The target is a PemK/MazF family toxin from a type II toxin-antitoxin system of Actinomycetota. The antibody Fv sits on a site made of strands, a short helical stretch and the adjoining loop.

Target sequence: MWGCAVPGAGPHPVVILTVNRIAEPLSAVTVVLVTGSKGPAATHVRIGPEAGVTKYPESYVNCTDLHTVDKPRLRRRLGRLAPAEMRKVESNLRGVLGL

Starting Fv: VH: EVQLVQSGAEVKKPGSSVKVSCKASGYTFTDDAMHWVRQAPGQGLEWIGYIFLYEDTIKYAQKFQGRVTLTSDKSTSTAYMELSSLRSEDTAVYYCARSEDVNPEMDVWGQGTTVTVSS VL: DIQMTQSPSSLSASVGDRVTITCRASEHVSYALSWYQQKPGKVPKLLIYNADFLEEGVPSRFSGSGSGTDFTLTISSLQPEDVATYYCQHVRKTPLTFGQGTRLEIK

Computed backbone of the complex, before any changes:
Amino acid sequence: MWGCAVPGAGPHPVVILTVNRIAEPLSAVTVVLVTGSKGPAATHVRIGPEAGVTKYPESYVNCTDLHTVDKPRLRRRLGRLAPAEMRKVESNLRGVLGL
Amino acid sequence: EVQLVQSGAEVKKPGSSVKVSCKASGYTFTDDAMHWVRQAPGQGLEWIGYIFLYEDTIKYAQKFQGRVTLTSDKSTSTAYMELSSLRSEDTAVYYCARSEDVNPEMDVWGQGTTVTVSS
Amino acid sequence: DIQMTQSPSSLSASVGDRVTITCRASEHVSYALSWYQQKPGKVPKLLIYNADFLEEGVPSRFSGSGSGTDFTLTISSLQPEDVATYYCQHVRKTPLTFGQGTRLEIK
Repeated sequence: MWGCAVPGAGPHPVVILTVNRIAEPLSAVTVVLVTGSKGPAATHVRIGPEAGVTKYPESYVNCTDLHTVDKPRLRRRLGRLAPAEMRKVESNLRGVLGL
Repeated sequence: EVQLVQSGAEVKKPGSSVKVSCKASGYTFTDDAMHWVRQAPGQGLEWIGYIFLYEDTIKYAQKFQGRVTLTSDKSTSTAYMELSSLRSEDTAVYYCARSEDVNPEMDVWGQGTTVTVSS
Repeated sequence: DIQMTQSPSSLSASVGDRVTITCRASEHVSYALSWYQQKPGKVPKLLIYNADFLEEGVPSRFSGSGSGTDFTLTISSLQPEDVATYYCQHVRKTPLTFGQGTRLEIK
């Protein structure tokens, strides 16, 4: 979990989706945005406090909201998702992307 | 090099107002939040409020609600704090401090502006 | 409003000592707690964020721990330059209140 200055969307907490081996030589990564707004369980994953997001009372990964951002736009590391939370994000992304 | 440079010291009469400026440089002003914090002589830190510059969300501590106004000029990357109806207990050093919008940890602080309210 | 209570209000310790400062929140703040150092005559400086993340450039002798309502700042081996007042602050919800501060001096 990272803070990110997302072009056109503004500052958001984000989850990096690009795997480390692919991301390492690149100048940019694909991220999914975090919101304080509740949404459908098929697209929104509620995340716990170990993710380190303090902006919202409750935080959700919005799996419909994907961006490619230059690596320097990643600010502070805030925390991590639990393995169960990350599996839900991956499952929702497969559904959203038709994979 | 992120910097916050504040306006100079002020001496004010009770019942008047003060407006402190805070000029930011070295980062994208609208990506972050600006906080205002004060410290009375020999006392601790007291949070006054913040402005989130991307969405223009403003929050004040209830103690200052109705007396404080936070504004900004995005074209000059400058934040302002105006405090009205000054009293002697408002004598303090006033700081601006930047945080990331996403988490409000104040990682860069201005040099402080001394405001003295004397009768 | 969430009240932050620090203990002790002041302390003296010798160079090389392990120093522990505590902070208690009146409500659960999760990990949303920061620690600041203010040296005499200087502006406050962020030391620790999200309870236990060390800010860039802060010496590794500083560490934070805790979650919920009880938090600790530890200096593993006190140095002369660590003479300061230390503040905790929660960032869970507005107002983002500070603790009253802990003044640390060298014996």

The site spans A9 to P13, P49 to K55, and R75 to G79, which includes three consecutive arginines. Target residues carry no prefix, while H: and L: mark the binder's heavy and light chains, each numbered sequentially. All structures and binding effects here are computed, not measured in a laboratory.

Variant 1 applies H:E100Y/H:V102M to CDR-H3 of the starting Fv, the initial baseline. H:E100 rests against R75 and R76, salt-bridging R76 and hydrogen-bonding to its backbone. H:V102 contacts P11, H12 and P13 and shares a backbone hydrogen bond with K55. The variant is predicted to bind worse and is dropped. Its pose is too uncertain to interpret, and neither mutation can be singled out.

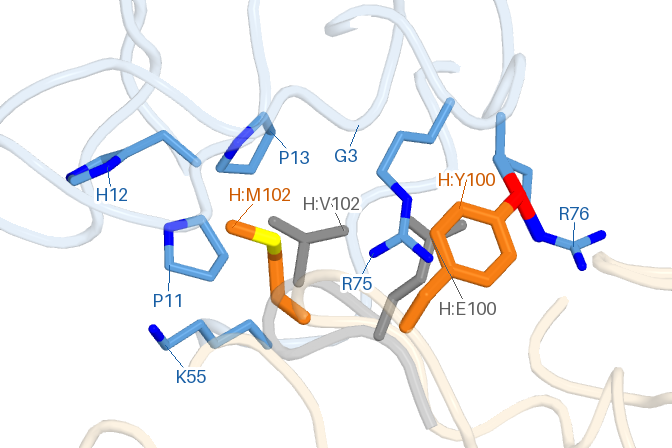
H:E100Y/H:V102M near P11, H12, P13, K55, R75 and R76, with old side chains gray, new ones orange and target residues blue. Only one of the repeated predictions is pictured each time, with dashes for its possible hydrogen bonds; a bond that most other predictions lack is treated as absent in the text.

Variant 2 is H:V102I alone, changing the valine that lies against P11, H12 and P13. Predicted affinity is lower, so valine stays. No reliable pose emerges. Both replacements are larger than valine, which suggests that space here is tight.

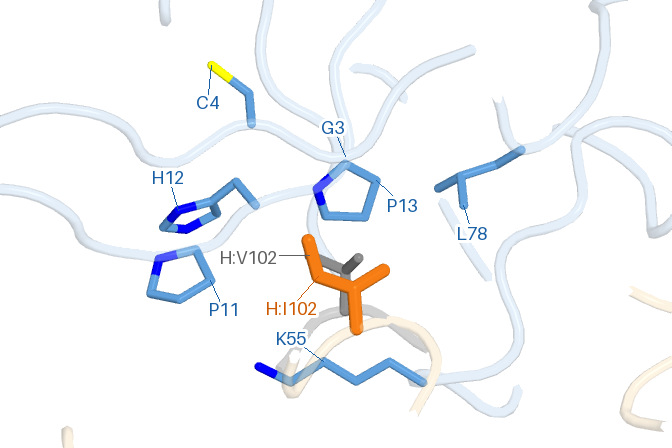
H:V102I near P11, H12, P13, K55 and L78.

Variant 3, H:E100L, replaces the glutamate that contacts R75 and pairs with R76. It is predicted to bind better and becomes the baseline. Leucine lies against both arginines, and H:E105 picks up a salt bridge to R76. A moderately sized aliphatic group probably suits the arginines' hydrocarbon stems while neighbouring acids balance their charge.

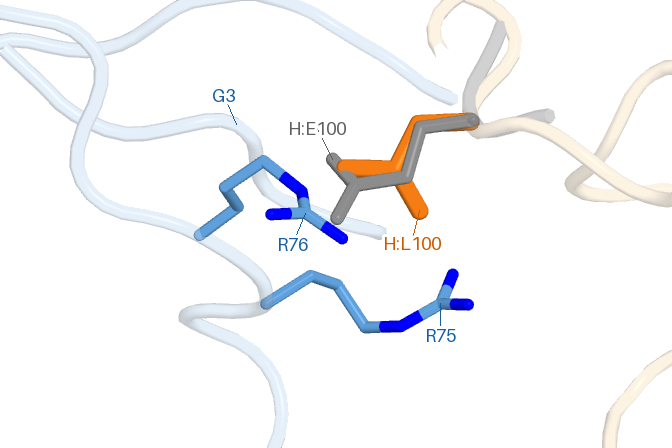
H:E100L with G3, R75 and R76.

Variant 4 is L:Y31K/L:F53L. In CDR-L1, L:Y31 contacts P49 and E50; in CDR-L2, L:F53 covers R77, L78 and G79. Predicted affinity is higher, and both mutations carry forward. L:K31 only grazes E50, L:L53 retains L78, and L:S30 now meets P49. Lysine may complement the charge of E50, but no salt bridge appears, and the two contributions cannot be separated.

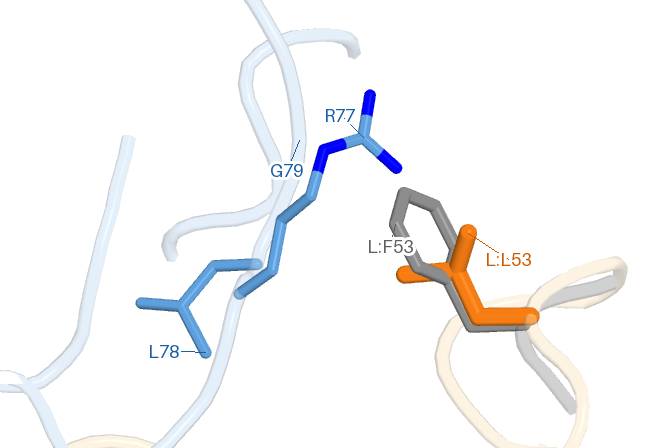
L:F53L with R77, L78 and G79.

Variant 5 introduces H:P104L/H:E105Q in CDR-H3, where the proline brushes T54 and the glutamate salt-bridges R76. This pair is predicted to bind better and joins the baseline. H:L104 has no consistent target contact in this model, and H:Q105 scarcely reaches R76. H:D101 also loses its salt bridge to K55, and H:N103 its hydrogen bond to the T54 backbone. The contacts do not explain the gain; removing proline might let the loop relax.

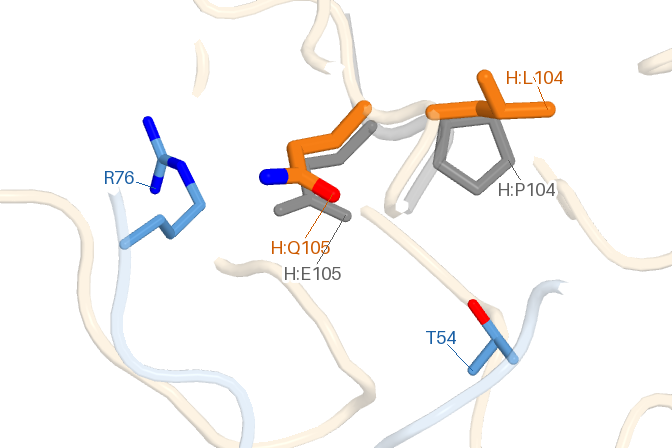
H:P104L/H:E105Q with T54 and R76.

Variant 6, H:R98S, removes a CDR-H3 arginine lying close to the similarly charged R75. Predicted affinity is lower, so arginine is retained. Serine makes no lasting target contact. H:L100 leaves R75, H:D101 trades its P11 contact for a salt bridge to R76, and H:N103 regains its bond to the T54 backbone. The arginine may hold the loop in a shape that outweighs the charge repulsion.

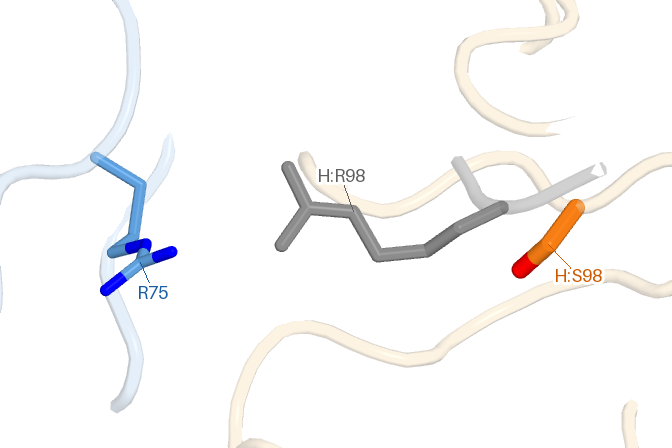
H:R98S with R75.

Variant 7 is H:F52D, at a CDR-H2 position with no persistent target contact. It is predicted to bind better and becomes the baseline. Aspartate also stays clear of the target, but nearby H:D31 now meets P11, H:Y54 hydrogen-bonds to the A9 backbone, and H:E55 settles against K55. The benefit is probably indirect, through the positioning of these neighbours.

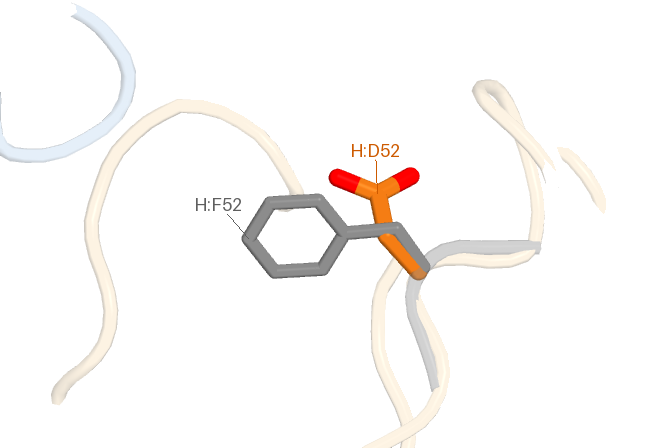
H:F52D, with the old binder overlaid on the new pose and no target residue near enough to draw.

Variant 8 combines H:D31E/L:A32F. H:D31 in CDR-H1 rests on P11, and L:A32 in CDR-L1 just reaches T54. The combination is predicted to bind worse and is discarded. H:E31 skims A5, P11 and R75, L:F32 spreads over P49, G52, V53 and T54, and L:K31 salt-bridges E50. However, H:V102 loses L78, H:L104 loses the T54 contact it has in the baseline, and L:N50 loses its bond to the E50 backbone. The ring may displace CDR-H3, though the glutamate could also contribute.

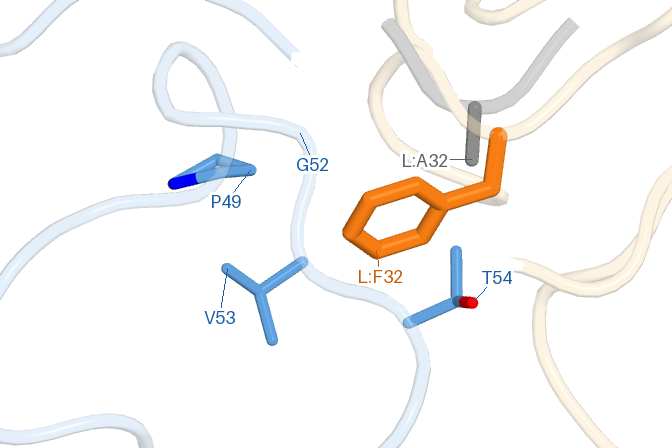
L:A32F with P49, G52, V53 and T54.

Variant 9, H:Y54F/L:Y49K, changes two tyrosines. H:Y54 in CDR-H2 covers G10 and P11 and bonds to the A9 backbone. Framework residue L:Y49 lies along R76 and R77 and bonds to the R77 backbone. Predicted affinity is far lower, and the baseline stands. Without a trustworthy pose, the lost hydroxyls and a new positive charge beside the arginines are only plausible causes.

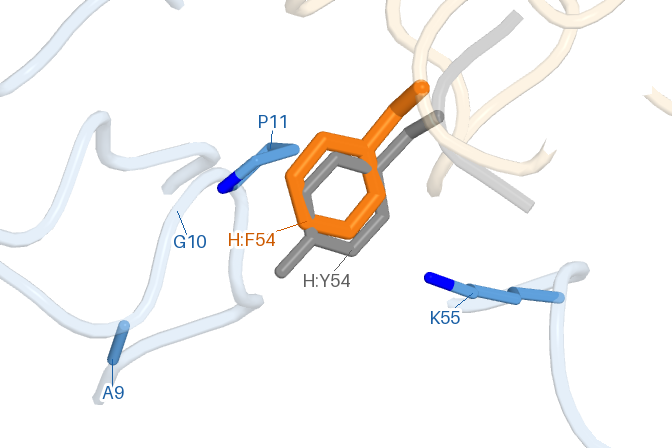
H:Y54F with A9, G10, P11 and K55.

Variant 10 is H:D32F/L:N50D. H:D32 in CDR-H1 salt-bridges R75, while L:N50 in CDR-L2 hydrogen-bonds to the backbones of E50 and L78. It is predicted to bind much worse and is set aside. The complex cannot be placed reliably. Either change could be responsible, since phenylalanine cannot form a salt bridge and charged aspartate cannot donate hydrogen bonds to backbone carbonyls.

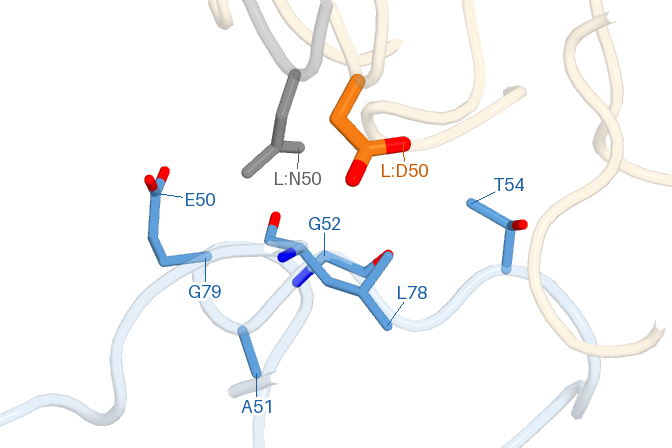
L:N50D near E50, G52, T54 and L78.

Variant 11, L:V91I, lengthens a CDR-L3 residue that lightly touches T54. Predicted affinity is essentially unchanged, and the baseline keeps valine. Isoleucine contacts T54 more fully, but H:L104 loses that residue and H:V102 loses its backbone bond with K55. These changes may cancel.

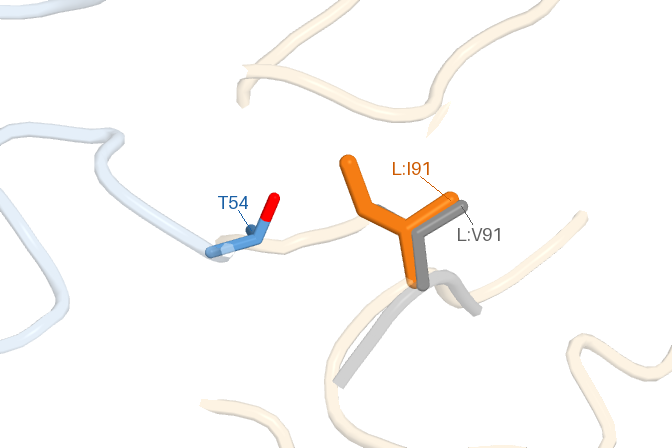
L:V91I with T54.

Variant 12 is H:N103Y, replacing a CDR-H3 asparagine that bonds to the G52 backbone and contacts L78. The result is predicted to bind far worse and is not kept. Tyrosine presses against G52, T54 and L78 without that hydrogen bond. H:V102 loses L78, H:L104 loses T54, and L:N50 loses its E50 backbone bond. The ring likely crowds a spot suited to a small amide.

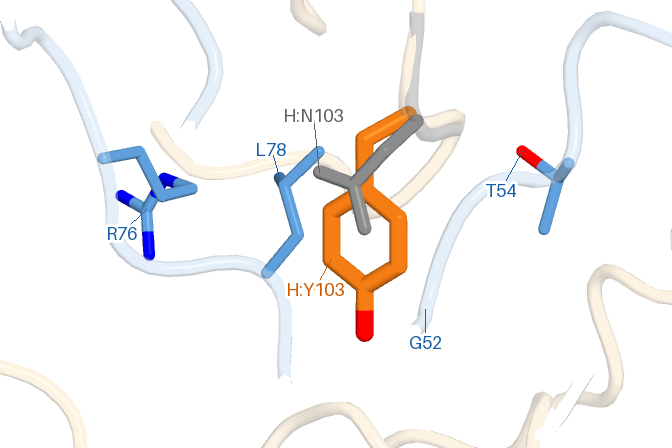
H:N103Y with G52, T54, R76 and L78.

Variant 13, L:Y49L, changes only the tyrosine lying along R76 and R77. Predicted affinity is lower, so tyrosine remains. Leucine contacts L78 instead and lacks the R77 backbone bond. Contacts appear elsewhere, including L:L53 with R77, but H:Y54 releases A9 and G10, and H:D101 no longer rests against K55. Tyrosine's ring and hydroxyl may help orient the Fv, consistent with variant 9.

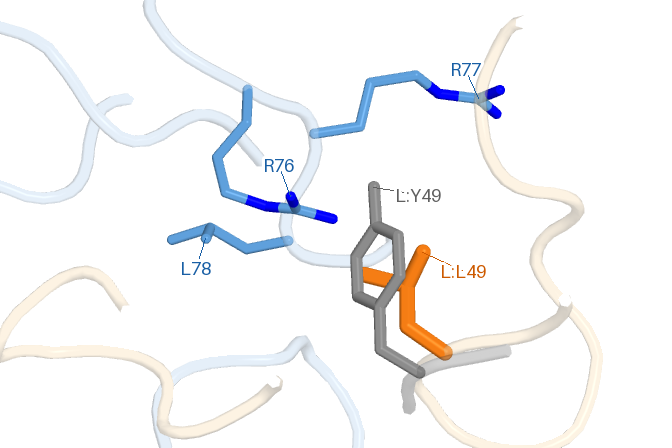
L:Y49L with R76, R77 and L78.

Variant 14, H:D32Q/L:E55Q, neutralizes acids that salt-bridge R75 and R76, respectively. It is predicted to bind much worse, and both acids stay. H:Q32 has no stable target contact, L:Q55 holds R76 by a hydrogen bond only, and H:Y54 loses its A9 bond. Weaker charge complementarity is the likely cause and also fits variant 10, though neither acid is tested alone.

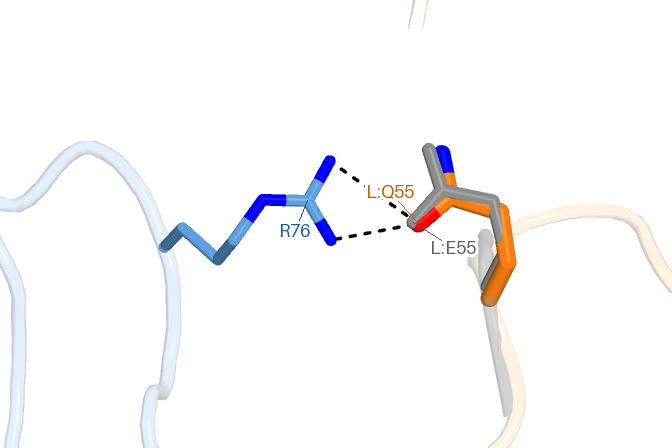
L:E55Q with R76.

Variant 15 is H:Y54M/H:D101E. H:Y54 bonds to the A9 backbone and covers G10 and P11; H:D101, in this baseline, contacts and again salt-bridges K55. Predicted affinity is lower, and neither mutation is adopted. Methionine keeps only P11, while H:E101 preserves the salt bridge and H:E55 no longer packs against K55. The missing tyrosine contacts are the likelier explanation, but the longer acid may also matter.

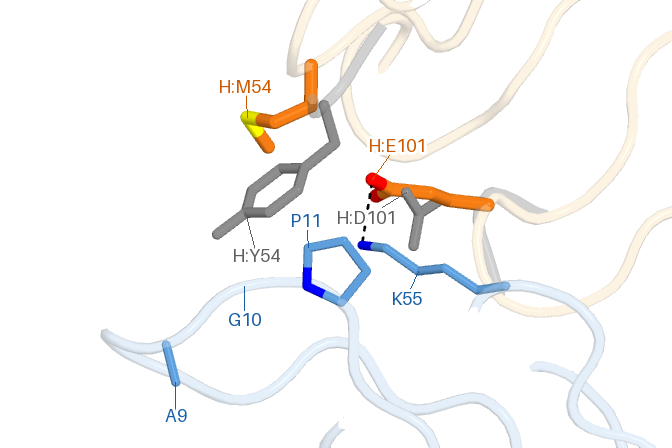
H:Y54M/H:D101E with A9, G10, P11 and K55.

The best design is variant 7, carrying H:F52D/H:E100L/H:P104L/H:E105Q/L:Y31K/L:F53L. It is predicted to bind far better than the starting Fv, with moderate confidence in the modelled interface.

Final Fv: VH: EVQLVQSGAEVKKPGSSVKVSCKASGYTFTDDAMHWVRQAPGQGLEWIGYIDLYEDTIKYAQKFQGRVTLTSDKSTSTAYMELSSLRSEDTAVYYCARSLDVNLQMDVWGQGTTVTVSS VL: DIQMTQSPSSLSASVGDRVTITCRASEHVSKALSWYQQKPGKVPKLLIYNADLLEEGVPSRFSGSGSGTDFTLTISSLQPEDVATYYCQHVRKTPLTFGQGTRLEIK

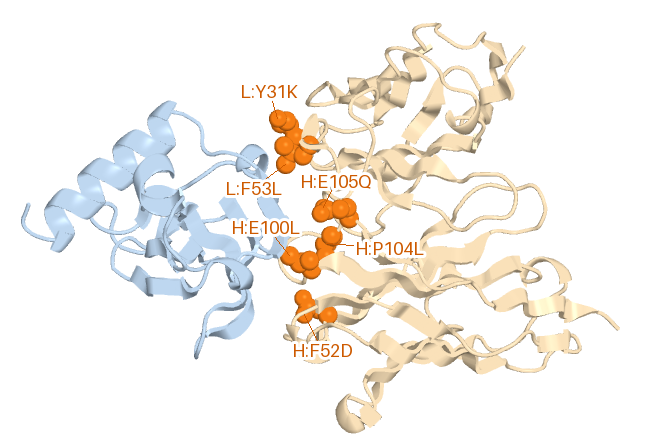
The final complex, with the target pale blue, the binder pale orange and side chains that differ from the start as orange spheres.

Against this target, the predictions favor acids facing the basic residues: H:D32 at R75, H:D107 and L:E55 at R76, and H:E55 and H:D101 at K55. Not every neighbour needs a charge, since leucine is preferred to glutamate at H:100. They also favor side chains that hydrogen-bond to the target backbone, namely the tyrosines H:Y54 and L:Y49 and the small amides H:N103 and L:N50, along with a compact H:V102 against H12, P13 and L78.

Around these contacts, the predictions favor aspartate over phenylalanine at H:52 and arginine over serine at H:98; L:Y31K/L:F53L and H:P104L/H:E105Q are supported only as pairs. They argue against enlarging H:V102 or H:N103, neutralizing H:D32 and L:E55 together, and trading backbone hydrogen bonds for extra packing around T54.